Side-chain edits to a nanobody against a Wallemia Pru domain protein

The starting design is a 115-residue nanobody (VHH) modelled against a Pru domain-containing protein from Wallemia. All structures and binding outcomes here are computed, and none is measured.

Target sequence: MSLVVLRAGRGFRVGESQRVEFMPDKGQIEVDVQDGLARFCWRTRATASLEEELMLFPHDSKLERVHEEPTGRTFKLTFESSQAVHFFYLQSERSDVYKDKLVDTVNAIINDPENAASLPKLPTEASIRENSAQPQSMETD

Starting nanobody: QLQLVESGGGLVQAGGSMRLSCAASRNLVFPWVGWHRQAPGKQRELVAKIIGGRISYADSVKGRFTISRDNTKNTVYLQMNSLKVEDTAVYYCAAALRETNRLYWGQGTQVTVSS

A model of the two together, with the target as the first chain:
Amino acid sequence: MSLVVLRAGRGFRVGESQRVEFMPDKGQIEVDVQDGLARFCWRTRATASLEEELMLFPHDSKLERVHEEPTGRTFKLTFESSQAVHFFYLQSERSDVYKDKLVDTVNAIINDPENAASLPKLPTEASIRENSAQPQSMETD
Amino acid sequence: QLQLVESGGGLVQAGGSMRLSCAASRNLVFPWVGWHRQAPGKQRELVAKIIGGRISYADSVKGRFTISRDNTKNTVYLQMNSLKVEDTAVYYCAAALRETNRLYWGQGTQVTVSS
Repeated sequence: MSLVVLRAGRGFRVGESQRVEFMPDKGQIEVDVQDGLARFCWRTRATASLEEELMLFPHDSKLERVHEEPTGRTFKLTFESSQAVHFFYLQSERSDVYKDKLVDTVNAIINDPENAASLPKLPTEASIRENSAQPQSMETD
Repeated sequence: QLQLVESGGGLVQAGGSMRLSCAASRNLVFPWVGWHRQAPGKQRELVAKIIGGRISYADSVKGRFTISRDNTKNTVYLQMNSLKVEDTAVYYCAAALRETNRLYWGQGTQVTVSS
């Protein structure tokens, strides 16, 4: 019952530096509404292992483009109250289709979960070729 | 880290009332809090929730159950009136913390409604 399903990998900040390293693992972002809150999950594609499950609160969590990454395929999920940041990069050849719509769609779900089912759906990944290119690392401000 | 402990369950006759309590190990500053139940052989279902001051109920319990909380005691309540045999289930308290963005569950308390 996911509202968003999108092939993506994860990045991790190196200590307290501005450098982010991206892992080679092939994964999937899944966003749905659970009990009136947006739920953001990351799952491996090889084993379907749920590796991250985050409940997102309105006006605290948001998805943003990482402007420092030139392909436009890198996004961050940020949290105002905890200052946590989670990095993701798109692993789909249709990344250009998702760049502008993904942020708006996910943020709309976060901030109004009760009406999320009425949002226009993003295209499914079923017909989209895998894009194996990924950044090894990047610097953030 | 959050620990939740339910209490107040037990046996009650149909038409009766019961109040469940859920004690939290820390202050719930801006949480999602709610009650779920799981009847034998059924999936767990949401019964009542509080999100940012808004309260909502499953249709099956509207008008009969009331969720509330007392922030000075870090406790969430479920007042259950006009109980039916169909309300028999294990009742679970759940809460989401802003610091971790994770959902936490209690161990559950049994409610048995006899005819």

Numbering is sequential along each chain and follows no antibody scheme. In the binder's CDR3 loop, Ala96 and Arg98 rest against target Phe57, Asn101 pairs its backbone with that of target Met55, and Arg102 forms a salt bridge with target Glu52. Binder Trp32 in CDR1, Ile51 in CDR2, and framework residues His36 and Leu46 gather around a second target patch, Asp35 to Leu37.

1. The first variant carries Arg98Tyr, replacing an arginine that touches target Phe57 and forms a salt bridge with Asp60. It is predicted to bind better and becomes the working design. Tyrosine lies against target Phe57, Asp60 and Ser81, although binder Ile51 leaves target Gly36. A broad ring probably suits this surface better than a flexible, charged chain.

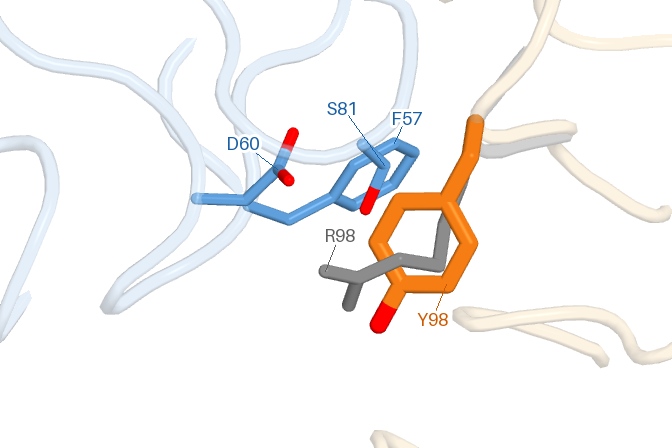
Arg98Tyr, with the old side chain gray, the new one orange, and target Phe57, Asp60 and Ser81 blue. Throughout, dashed lines are the polar contacts of just the one model drawn; only those that persist from model to model count as bonds in the text.

2. Leu28Ala and Trp32Phe come together in CDR1. Leu28 has no lasting contact, while Trp32 touches target Asp35 and Leu37 and hydrogen-bonds to the Asp35 backbone. The pair is predicted to bind better, and both edits are kept. Phe32 retains the packing without the hydrogen bond, binder Ile51 regains target Gly36, and binder Arg102 loses its salt bridge. The smaller ring may settle more easily, but neither edit can be credited alone.

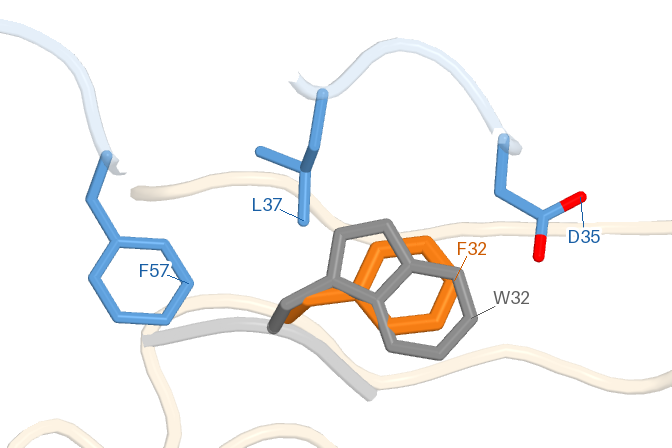
Trp32Phe beside target Asp35, Leu37 and Phe57.

3. Asn101Leu replaces a residue that touches target Leu54 and Phe79 and hydrogen-bonds to the Met55 backbone through both its backbone and its side chain. Predicted binding is far worse, so asparagine stays. Leucine adds contact with target Phe57 but cannot make the side-chain bond, and the binder shifts, rearranging its contacts around target Asp35. That bond may help align CDR3 with the target strand.

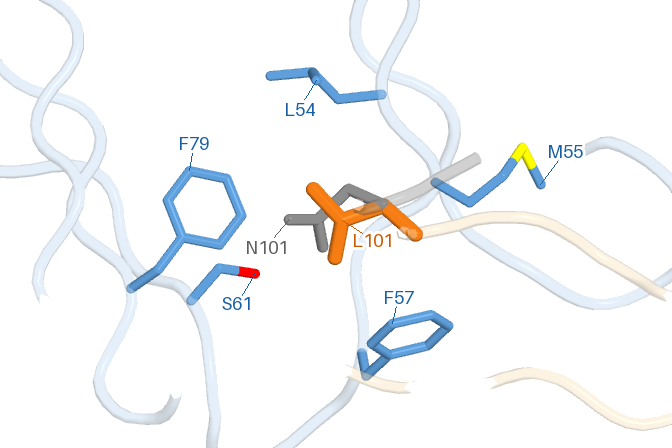
Asn101Leu among target Leu54, Met55, Phe57 and Phe79.

4. In CDR1, Pro31Val changes a residue resting on target Phe57. This variant is predicted to bind far worse and is set aside. It has no reliable bound structure, but proline's rigid ring plausibly shapes the loop against the phenylalanine.

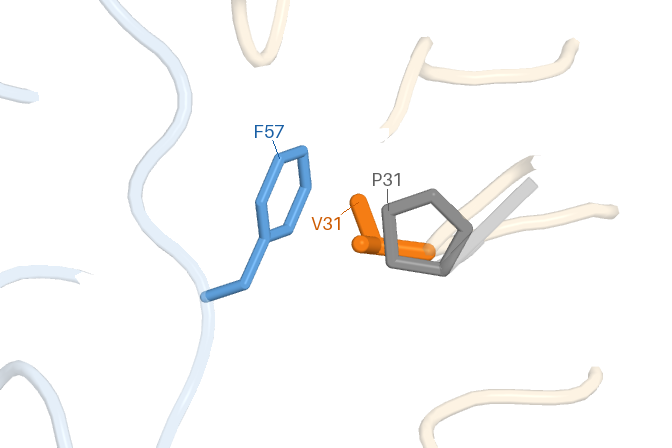
Pro31Val laid onto the working design's pose, beside target Phe57.

5. Lys49Glu reverses the charge of a CDR2 residue that forms a salt bridge with target Glu114. The prediction is for far worse binding, and lysine is retained. The variant cannot be placed with confidence, possibly because the two carboxylates repel each other.

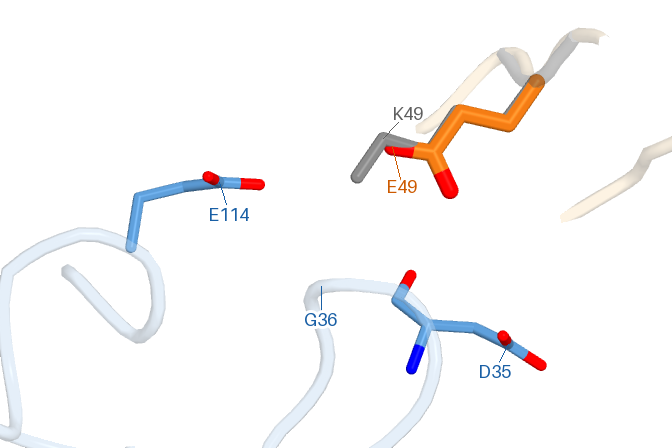
Lys49Glu overlaid on the working design's pose, near target Asp35, Gly36 and Glu114.

6. Tyr98Ser exchanges the ring lying on target Phe57, Asp60 and Ser81 for a small polar group. The variant is predicted to bind far worse and is dropped. No dependable pose emerges; serine keeps a hydroxyl but is probably too short to cover this surface.

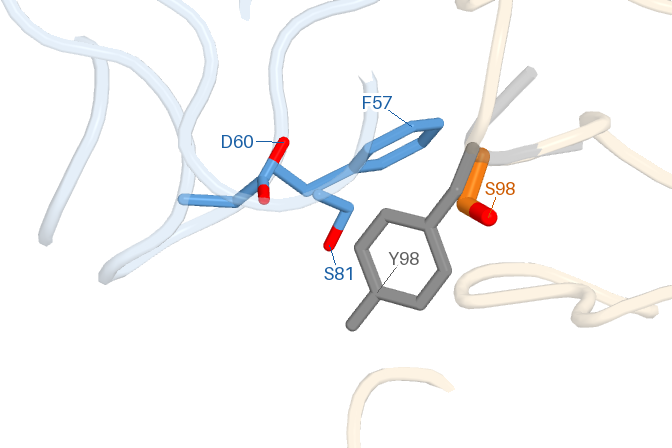
Tyr98Ser laid onto the working design's pose, with target Phe57, Asp60 and Ser81.

7. Tyr98Asn replaces the same ring, while Leu103Gly removes a CDR3 side chain that only grazes target Gln34, Asp35 and Met55. Together they give far worse predicted binding, and neither is kept. The bound arrangement is uncertain, and either lost ring packing or a more flexible loop could contribute.

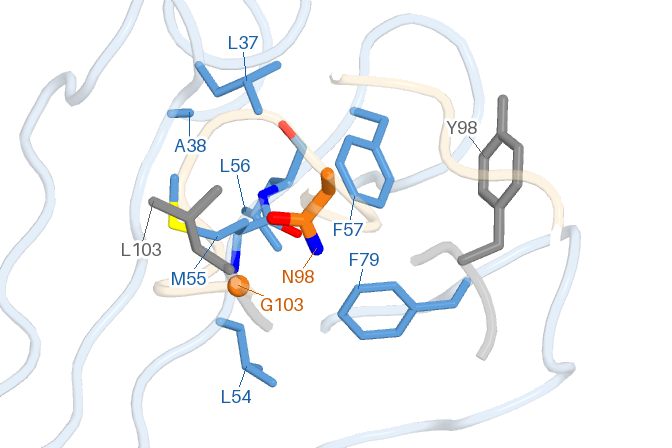
Tyr98Asn and Leu103Gly overlaid on the working design's pose, near target Leu37, Met55 and Phe57.

8. Asn101Trp puts a large aromatic group where asparagine meets target Leu54, Met55 and Phe79. It is predicted to bind far worse, leaving the working design unchanged. No trustworthy structure results, but crowding and loss of the amide's hydrogen bond are plausible causes.

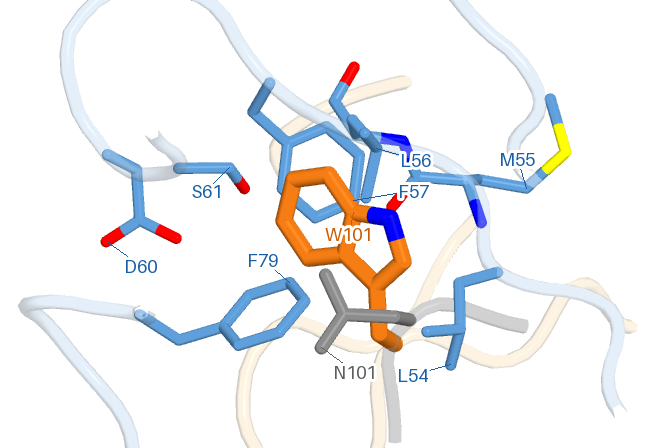
Asn101Trp laid onto the working design's pose, among target Leu54, Met55 and Phe79.

9. Ile51Trp enlarges the CDR2 side chain touching target Gly36 and Leu37. Modelled binding is far worse, and the edit is discarded. The variant finds no convincing placement, perhaps because tryptophan is too bulky to lie so close to the target backbone.

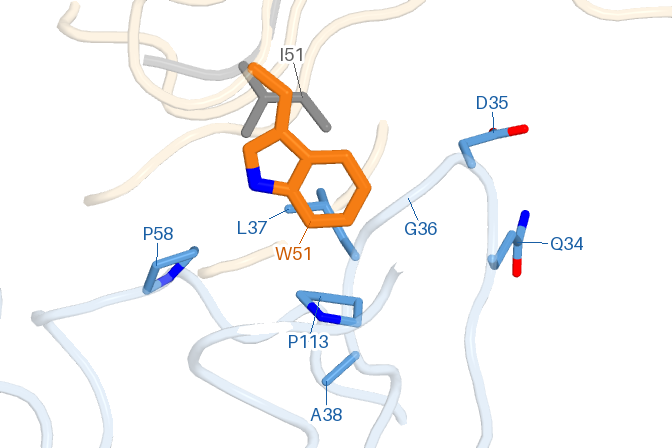
Ile51Trp overlaid on the working design's pose, near target Gly36, Leu37, Pro58 and Pro113.

10. Tyr98Ile and Asn101Val place branched hydrocarbon side chains at the contacts with target Phe57 and Met55, respectively. The combination is predicted to bind far worse and is not kept. Its pose is unresolved, and with ring and amide removed together, their contributions cannot be separated.

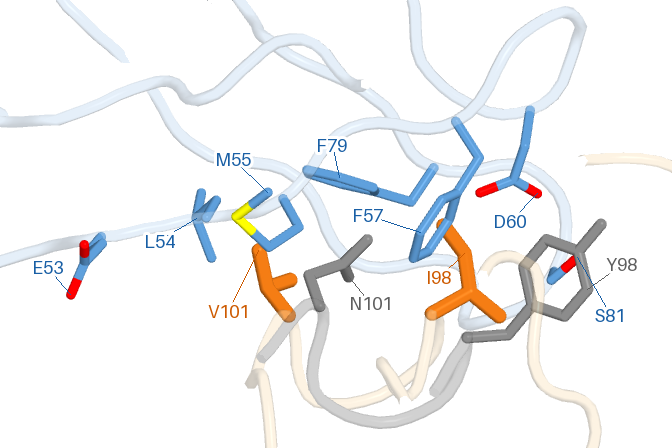
Tyr98Ile and Asn101Val laid onto the working design's pose, with target Met55, Phe57, Asp60 and Phe79.

11. Tyr98Asn now appears alone, at the contact with target Phe57, Asp60 and Ser81. It too is predicted to bind far worse, with no reliable pose, and tyrosine stays. This edit is thus damaging even without Leu103Gly, probably through lost packing, and the glycine's own effect remains unknown.

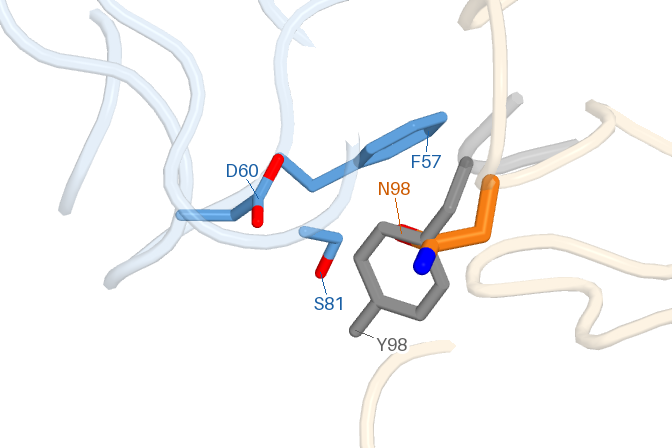
Tyr98Asn overlaid on the working design's pose, beside target Phe57, Asp60 and Ser81.

12. Ile51Leu moves the branch point of the side chain touching target Gly36 and Leu37. This variant is predicted to bind better and becomes the working design. Leucine meets target Leu37, Pro58 and Pro113, suggesting that its shape fits this nonpolar patch more fully. Binder Lys49 gains a hydrogen bond to the target Gly36 backbone. Target Asp35 also changes binder partners, leaving Phe32 and His36 for a salt bridge with Arg44 and packing with Leu103.

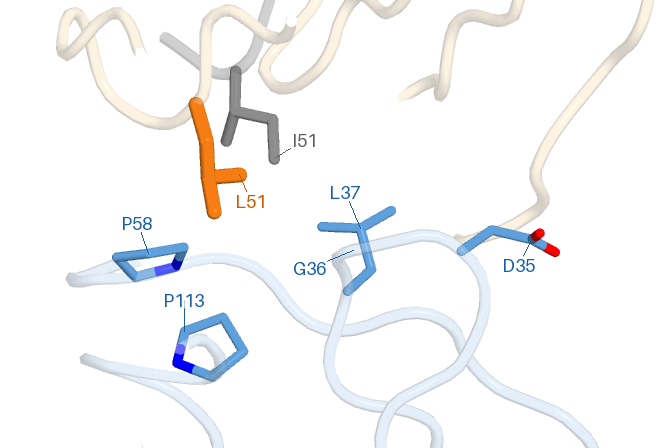
Ile51Leu among target Gly36, Leu37, Pro58 and Pro113.

13. Ala96Val enlarges a small CDR3 side chain against target Phe57. Predicted binding is worse, so alanine remains. Valine also reaches target Met55, but the binder shifts: its Phe32 and His36 return to target Asp35, while its Arg44 and Lys49 lose their salt bridges and Lys49 its bond to target Gly36. The added bulk seems to cost more elsewhere than it gains locally.

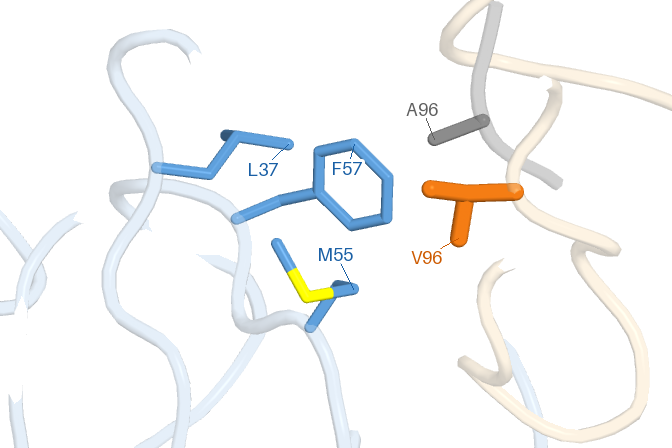
Ala96Val beside target Leu37, Met55 and Phe57.

14. Ser56Ile replaces a CDR2 hydroxyl that hydrogen-bonds to target Glu114, and Ala96Met lengthens the side chain on target Phe57. The variant is predicted to bind far worse, and both edits are dropped. Its placement is uncertain; the missing hydroxyl, crowding by methionine, or both may be responsible.

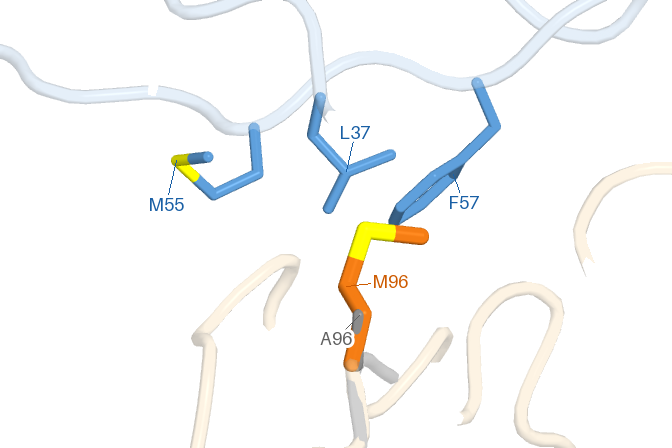
Ala96Met laid onto the working design's pose, near target Leu37, Met55 and Phe57.

15. Tyr98Arg returns the starting residue to the site where tyrosine covers target Phe57, Asp60 and Ser81. In this background it is predicted to bind far worse and is not retained. Arginine forms a salt bridge with target Asp60 and a hydrogen bond to Ser81 but misses Phe57. Binder Leu51 also loses target Pro113, and binder Leu103 loses target Asp35. The polar gains apparently cannot replace the packing.

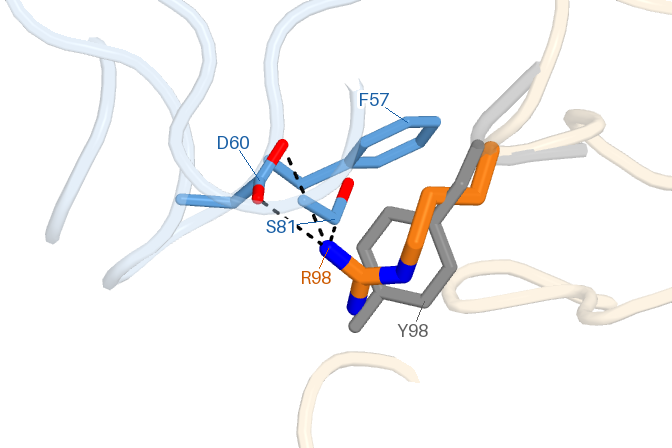
Tyr98Arg with target Phe57, Asp60 and Ser81.

16. Tyr98Trp enlarges the ring on target Phe57, while Asn101Lys replaces the amide bonded to target Met55. The pair is predicted to bind far worse, and the working design stands. Tryptophan keeps tyrosine's partners. Lysine keeps the backbone pairing and gains a salt bridge with target Asp60 and a hydrogen bond to Ser81, but loses Leu54 and the side-chain bond to Met55. Those losses may matter, though neither edit is tested alone.

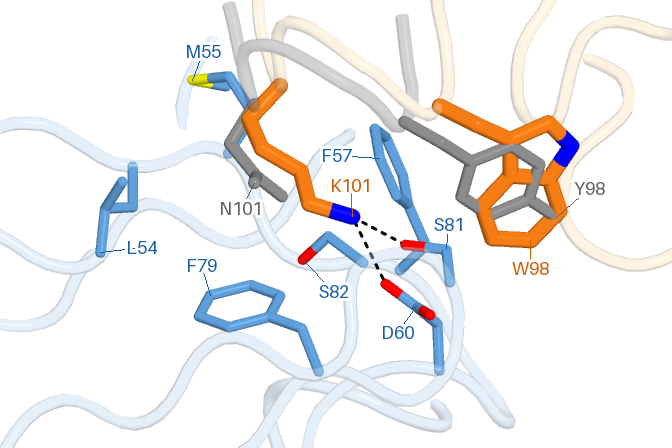
Tyr98Trp and Asn101Lys among target Leu54, Met55, Phe57, Asp60 and Ser81.

The best design overall is variant 12, which carries Leu28Ala, Trp32Phe, Ile51Leu and Arg98Tyr and is predicted to bind far better than the start, with a confidently modelled interface.

Final nanobody: QLQLVESGGGLVQAGGSMRLSCAASRNAVFPFVGWHRQAPGKQRELVAKILGGRISYADSVKGRFTISRDNTKNTVYLQMNSLKVEDTAVYYCAAALYETNRLYWGQGTQVTVSS

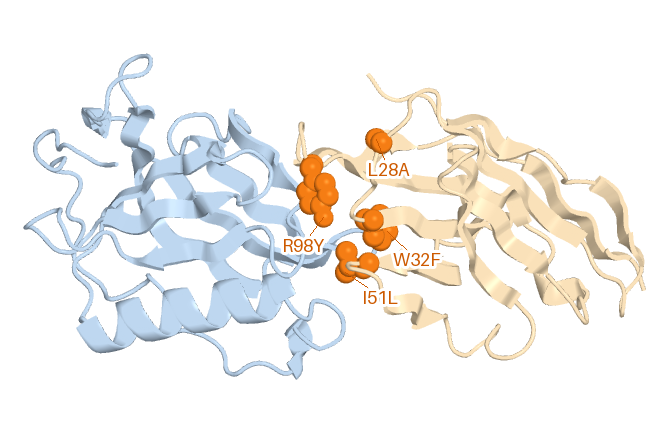
The final complex, with the target pale blue, the binder pale orange, and side chains that differ from the start as orange spheres.

The predictions favor a binder that surrounds target Phe57 with tyrosine at 98, proline at 31 and a small alanine at 96, while asparagine at 101 hydrogen-bonds to the backbone of target Met55. They favor leucine at 51 against target Leu37, Pro58 and Pro113, and support phenylalanine at 32 together with alanine at 28. Around this packing, binder Lys49 and Ser56 meet target Glu114, and binder Arg44 meets target Asp35. They disfavor small polar residues or arginine at 98, valine at 31, added bulk at 51 or 96, a negative charge at 49, and hydrophobic replacements at 101, even where these offer new contacts.